Target, a TPR repeat protein from Cryptosporidium: MPDKDKEIKVLKMQLDSNLSIAYLKLQDYPNAIHYANKALEYESNNLKALHHKCIALFELSEYKQCVECADIALKVEPNNVVFKKVRYNALLKQKQYISKSKKIVSCTI

Starting binder, a 69-residue minibinder: SEEDRRELERLLRLAREAQRIIARLQREVAAEGPGSPETRRLARELDELMEEVDEQFRVVMRALAEANA

Here is the predicted structure of the unmutated complex.
Amino acid sequence: MPDKDKEIKVLKMQLDSNLSIAYLKLQDYPNAIHYANKALEYESNNLKALHHKCIALFELSEYKQCVECADIALKVEPNNVVFKKVRYNALLKQKQYISKSKKIVSCTI
Amino acid sequence: SEEDRRELERLLRLAREAQRIIARLQREVAAEGPGSPETRRLARELDELMEEVDEQFRVVMRALAEANA
């Protein structure tokens, strides 16, 4: 019964998506990412799941992964201001980290 | 089959319960913050329930695969 199979997968995807939101509000960012990823296994371009994953990655200082996540979303909606802003802020944080590392090395020479 | 129907009904009951706990958790976070004792208790309860949901989901999906074979 392929129709039942799809129906049950949609139910599970919706539940995993709701959990990702709940864990994001709990500030439990690893679990928020875990459940966002589970929802994305069913619908890889789900913008809601991608947004919450971006937020959680940013809060964990995983800026490279945050940019990658935002880029997936921008392929779906290229003019989405929310993802453009998240991407820009994550890139800025990445540059700040690299610049700080270079300054430390320079000071020790 | 009747067994498959029972397994699906169990999954739907577990999913509905998980949705109720999610709603309570969101209200507790709004009222008391994410670190309150009640919020942490609800998060643990939800975590345990989702283990049951995930197991039951696999049971149902296996049963559907067997019916289609």

The site was largely helical, with target I8, L11, L15, L19 and L26 forming a hydrophobic strip bordered by polar residues, including K12, D16, N18 and K38. The binder laid two helices and their connecting loop along it. All structures, and all judgments of whether a change helped or hurt binding, came from computation rather than measurement. Each round modified the baseline, the best design up to that point.

## Round 1

The binder received Q19->R, R24->E, F57->H and M61->Q. Q19 had touched target L15 and hydrogen-bonded to N18, while R24 had no stable partner. F57 had rested on target I8 and K12, and M61 on I8 and K9. The variant scored far below the baseline and could not be placed reliably. Making the cover over target I8 more polar may have contributed.

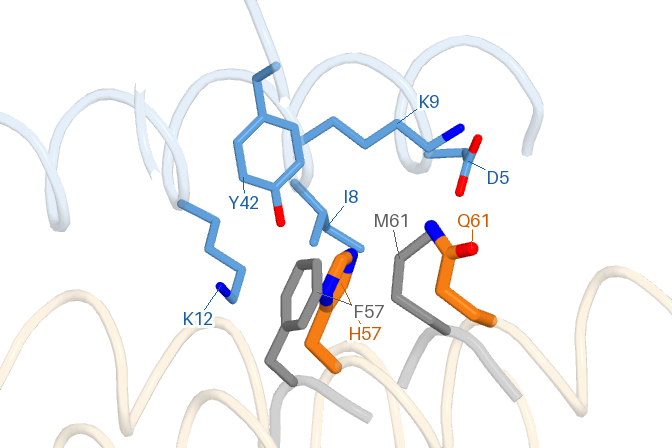
F57->H and M61->Q near target I8, K9 and K12, with old side chains gray, new ones orange and target residues blue. Here and below, any dashes link polar atoms that lie close in one sampled model; the discussion ignores those that don't recur across predictions.

## Round 2

A15->Y enlarged a residue touching target L11, and F57->D replaced the ring against I8 and K12. The pair came out behind in the prediction. Y15 reached target L11, K12 and L15, and D57 formed a salt bridge with K12. However, binder D54 lost its own bridge to that lysine, and M61 left target I8. The design had apparently given up hydrophobic packing only to exchange one salt bridge for another.

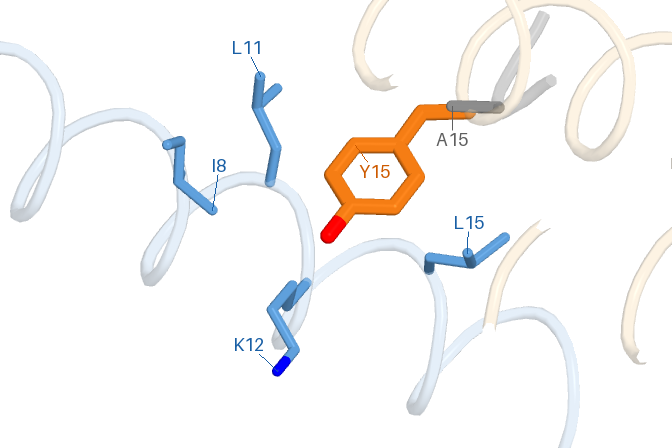
A15->Y beside target L11, K12 and L15.

## Round 3

D47->L, V53->L, F57->K and L64->M all fell on the second helix. D47 had grazed target Y23 and Y35, V53 had touched K12, F57 had covered I8 and K12, and L64 had met K4. By the score, the result was far inferior, and its binding mode was uncertain. A lysine facing target K9 and K12 may have been repelled, although its effect was not isolated.

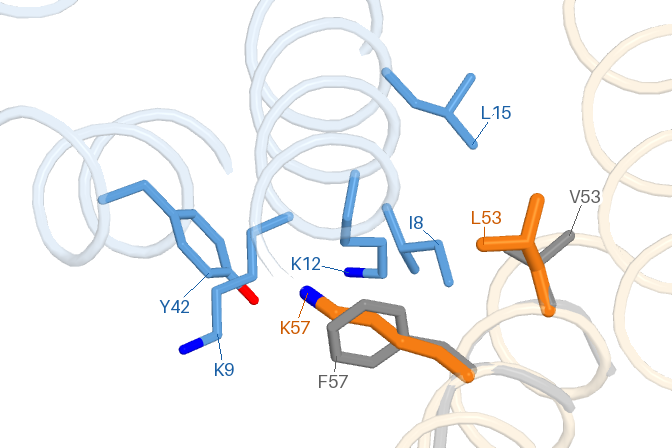
F57->K and V53->L near target I8, K9 and K12, with the designs superimposed.

## Round 4

This round combined A43->L, L46->Y, D47->E and D54->E. A43 and D47 had brushed target Y23, L46 had rested on L19, and D54 had formed salt bridges with K12 and K38. The combination fell far behind in the prediction, with no dependable pose. Larger side chains at 43 and 46 may have crowded the interface.

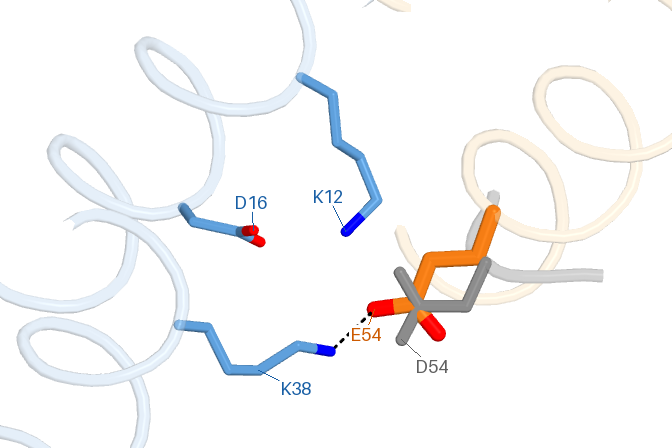
D54->E near target K12, D16 and K38.

## Round 5

A15->R alone replaced the alanine against target L11. It scored above the baseline and was carried forward. R15 still lay on target L11, while binder Q19 loosened from L15 and N18. Arginine's long aliphatic stem can cover a leucine while its charge stays in water, but the contacts did not clearly explain the gain.

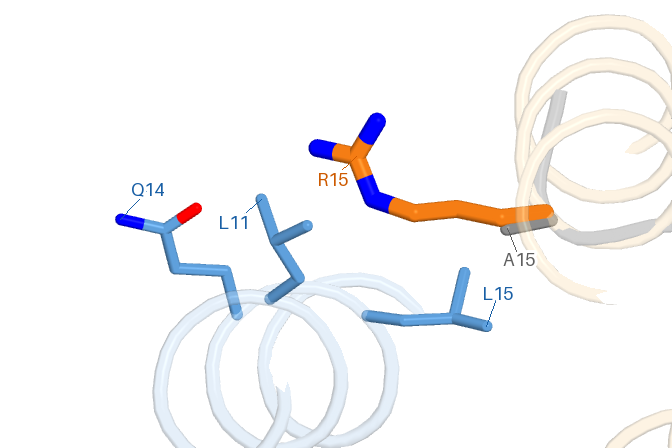
A15->R near target L11, Q14 and L15.

## Round 6

Q19->E and P34->E introduced acids. Q19 had been only lightly touching target L15 and N18, and P34, in the loop, had sat against L26. The variant was far inferior by the score and lacked a reliable placement. Losing proline may have loosened the loop and left a charge beside a hydrophobic residue.

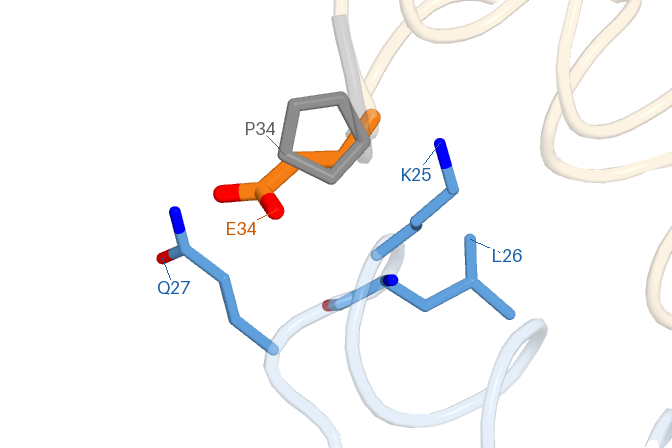
P34->E near target K25, L26 and Q27.

## Round 7

L12->Y replaced a residue that scarcely reached target L11, and D54->E lengthened the acid paired with K12 and K38. Together they came out ahead in the prediction and entered the baseline. Y12 hydrogen-bonded to target E7 and lay against I8 and L11. E54 kept the salt bridges and remained near the like charge of target D16. Either change could have supplied the gain, and D54->E alone now seemed an unlikely cause of the round 4 result.

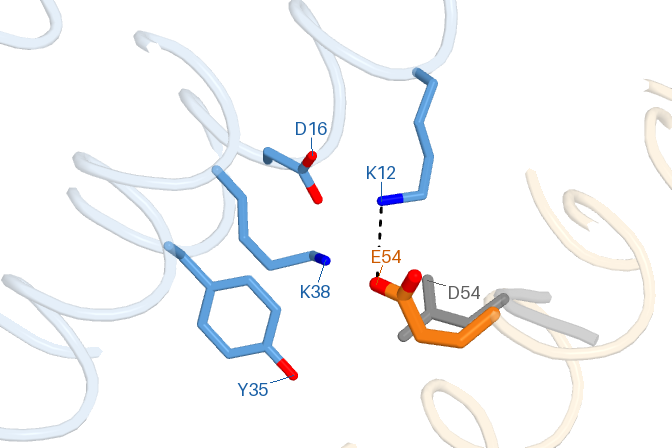
D54->E among target K12, D16, Y35 and K38.

## Round 8

Q19->I altered a marginal contact with target L15 and N18, and L25->Y replaced a leucine resting on L26. The design scored far below the baseline. Its pose had changed: I19 met target K12 and L15, and Y25 lay on K4 and I8, at the opposite end of the site. The added bulk or hydrophobicity may have favored this other arrangement.

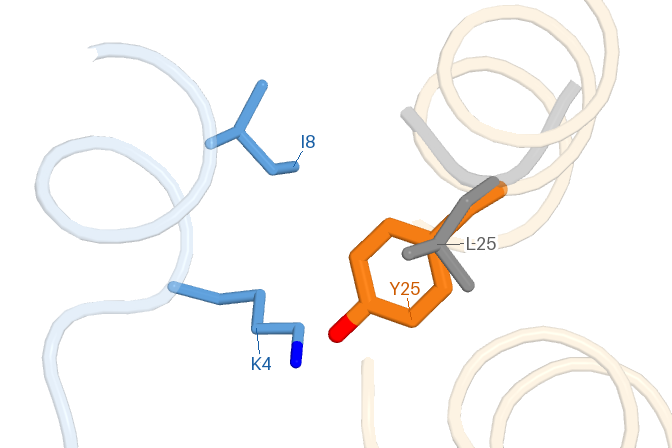
L25->Y with target K4 and I8, with the designs superimposed.

## Round 9

The changes were R20->E, I21->L, L25->V and F57->Y. R20 and I21 had no lasting target contact, L25 had touched L26, and F57 had touched I8, K12 and Y42. This set was superior by the score and became the baseline. Positions 20 and 21 stayed out of contact, V25 held target L26, and Y57 held I8 and K12. Binder A43 now packed against target L26, and L46 against Y23. The smaller valine may have let that end settle closer, but no change could be credited individually.

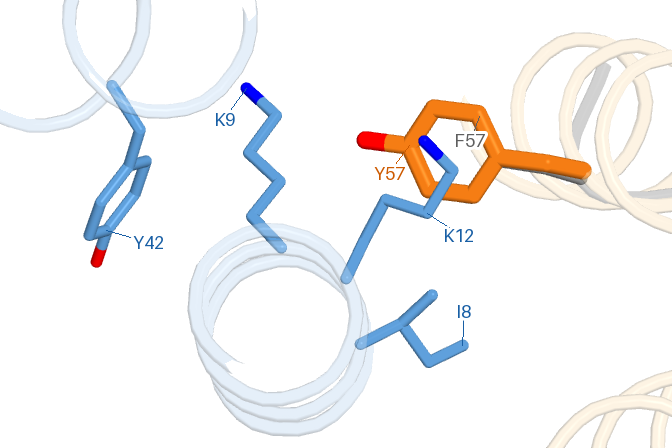
F57->Y near target I8, K12 and Y42.

## Round 10

L8->V, I22->H, M50->W and V53->Q were made together. L8 had contacted target K4 and I8, I22 had met N18 and L19, and M50 had spanned L15, L19 and Y35. V53 had only skimmed K12 and L15. The variant came out far behind, with no trustworthy predicted pose. A polar histidine and a bulky tryptophan plausibly fitted poorly over the central leucines.

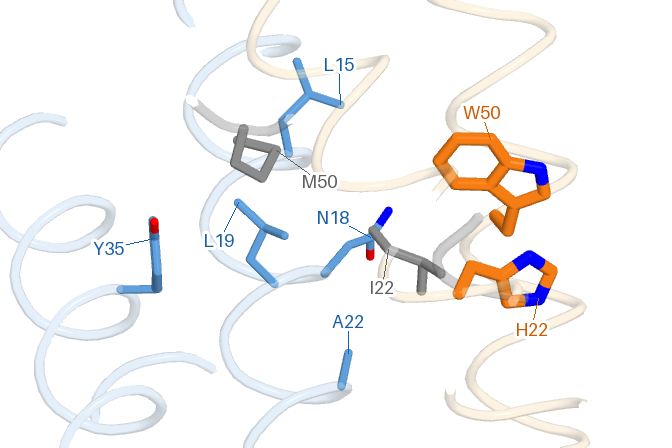
I22->H and M50->W around target L15, N18 and L19.

## Round 11

L46->R replaced a residue against target L19 and Y23, and M61->A shortened one against I8 and K9. The score dropped far below the baseline, and the binder's position was unresolved. Burying a charge at 46, uncovering target I8, or both could have been responsible.

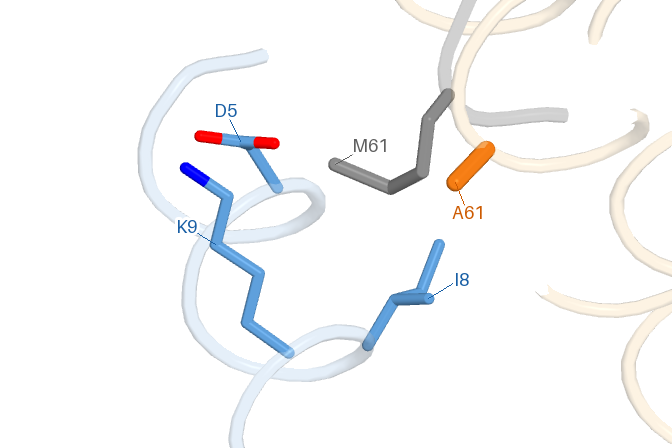
M61->A near target D5, I8 and K9, with the designs superimposed.

## Round 12

Q19->R was paired with Y57->E. In this baseline, Q19 had touched target L15 and hydrogen-bonded to N18, and Y57 had covered I8 and K12. The pair was inferior by the score. R19 only grazed target L15, and E57 formed a salt bridge with K12 but no longer covered I8. Binder R15 shifted from target L11 toward I8 and K12, and M50 lost L15. As in round 2, an acid at 57 apparently could not replace the ring.

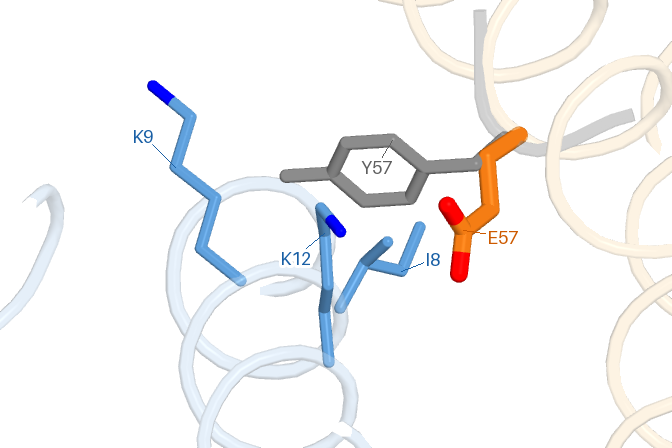
Y57->E near target I8, K9 and K12.

## Round 13

D47->A removed a side chain that had hydrogen-bonded to target Y23. It scored about level with the baseline, which was retained. A47 hardly reached that tyrosine, and binder L46 also lost contact with it, suggesting that these contacts contributed little.

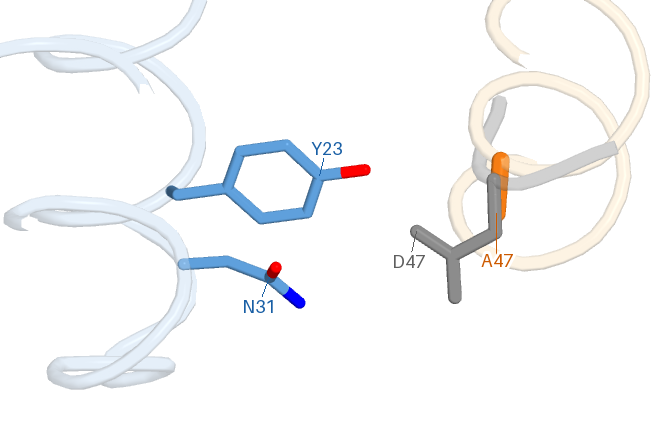
D47->A near target Y23 and N31.

## Round 14

E54->V replaced the acid that paired with target K12 and K38 and lay close to D16. This single change came out far behind in the prediction. V54 made only faint contact with K12. The lost salt bridges probably outweighed any relief of repulsion from D16.

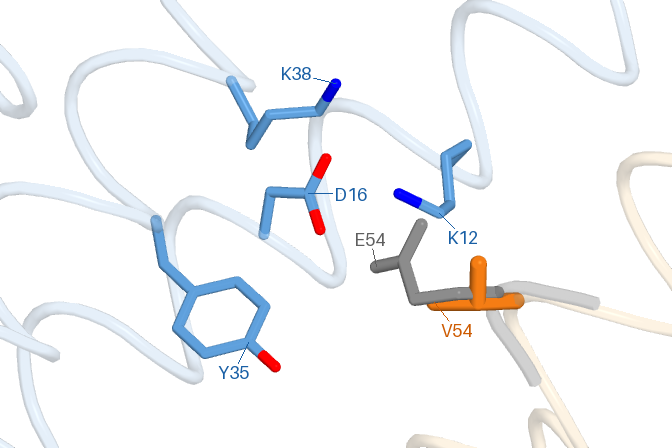
E54->V among target K12, D16 and K38.

## Round 15

Y12->H replaced a ring that had hydrogen-bonded to target E7 and rested on L11. The prediction was essentially a tie, and Y12 stayed. H12 lacked the hydrogen bond and only brushed L11, so neither contact appeared essential, nor a sufficient explanation of the round 7 gain.

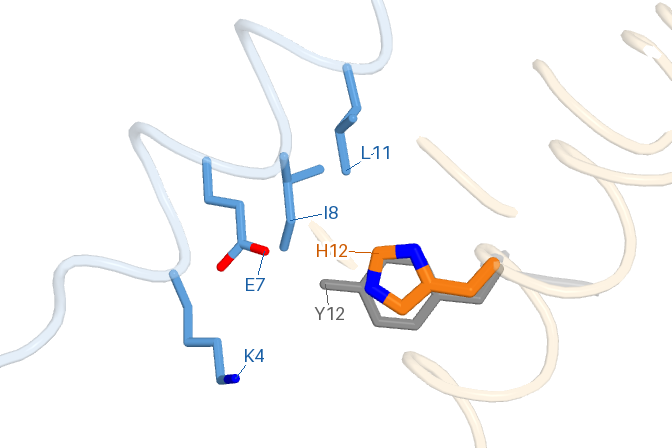
Y12->H near target E7, I8 and L11.

## Round 16

Q19->R was tested alone, replacing the glutamine that touched target L15 and hydrogen-bonded to N18. The score was about unchanged, and the baseline stood. R19 kept just a light contact with L15, so the hydrogen bond seemed dispensable. This pointed to Y57->E as the main cause of the loss in round 12.

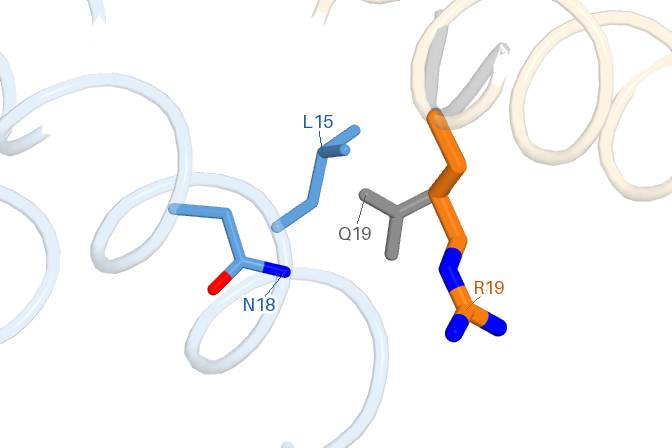
Q19->R beside target L15 and N18.

## Round 17

I22->L exchanged the residue against target N18 and L19 for its isomer. It scored below the baseline. L22 kept those contacts and added target A22, but binder Y12 lost target L11 and L46 lost Y23. Because similar losses had been tolerated separately, the contacts explained little; leucine's different branching may have fitted less well.

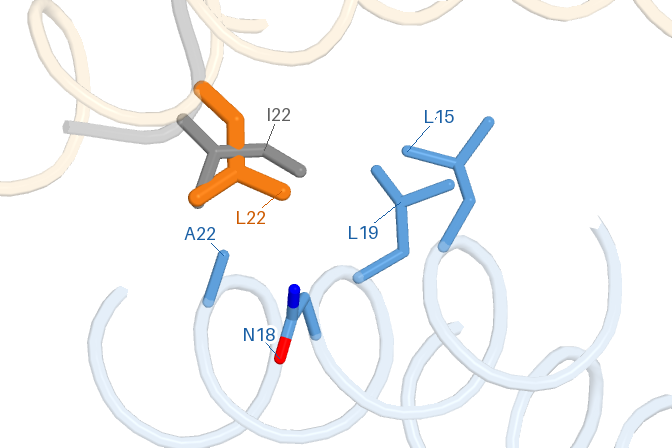
I22->L near target N18, L19 and A22.

## Round 18

A18->Y, Q19->H, V29->M and Y57->D were combined. A18 and Q19 had touched target L15, with Q19 also bonded to N18. V29 had met target K25 and L26, and Y57 had covered I8 and K12. The variant was far inferior by the score and had no convincing pose. Another acid at 57 probably contributed, as might a large ring in the alanine's place.

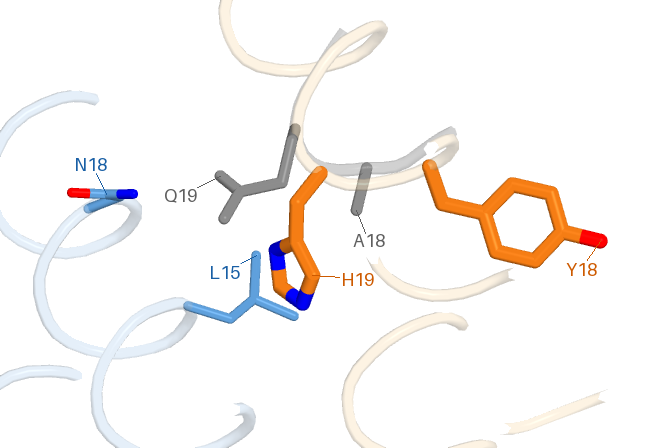
A18->Y and Q19->H beside target L15 and N18, with the designs superimposed.

## The final design

The best design came from round 9 and carried L12->Y, A15->R, R20->E, I21->L, L25->V, D54->E and F57->Y. It scored far above the start, with a confidently predicted interface.

Final sequence: SEEDRRELERLYRLRREAQELIARVQREVAAEGPGSPETRRLARELDELMEEVEEQYRVVMRALAEANA

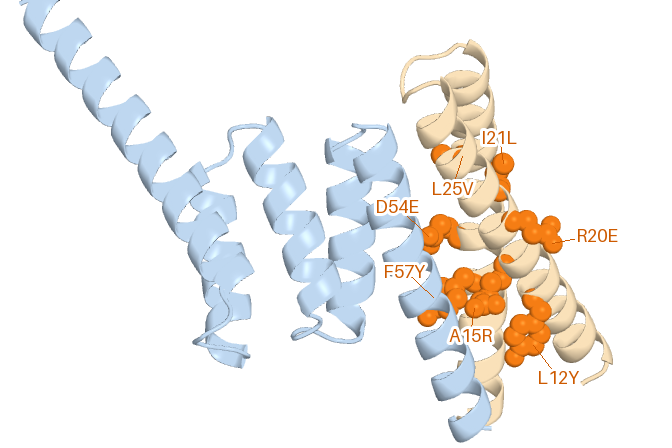
The final complex, with the target pale blue, the binder pale orange and side chains that differ from the start as orange spheres.

## What the target wants

The predictions favored an acid at binder position 54, paired with target K12 and K38, and an aromatic ring at 57, covering I8 and K12. They also preferred isoleucine to leucine at 22, against target N18 and L19, and arginine to alanine at 15, over L11.

Binder L8 and M61 covered target I8, A18, L46 and M50 covered L15 and L19, and V25, V29, P34 and A43 surrounded L26. Keeping these nonpolar and of similar size was consistent with the predictions, though they were only changed in combinations. The hydrogen bonds from binder positions 12, 19 and 47 each appeared optional.

The predictions argued against removing the charge at 54, trading the ring at 57 for a salt bridge and, less certainly, placing bulky or charged side chains directly into the central packing.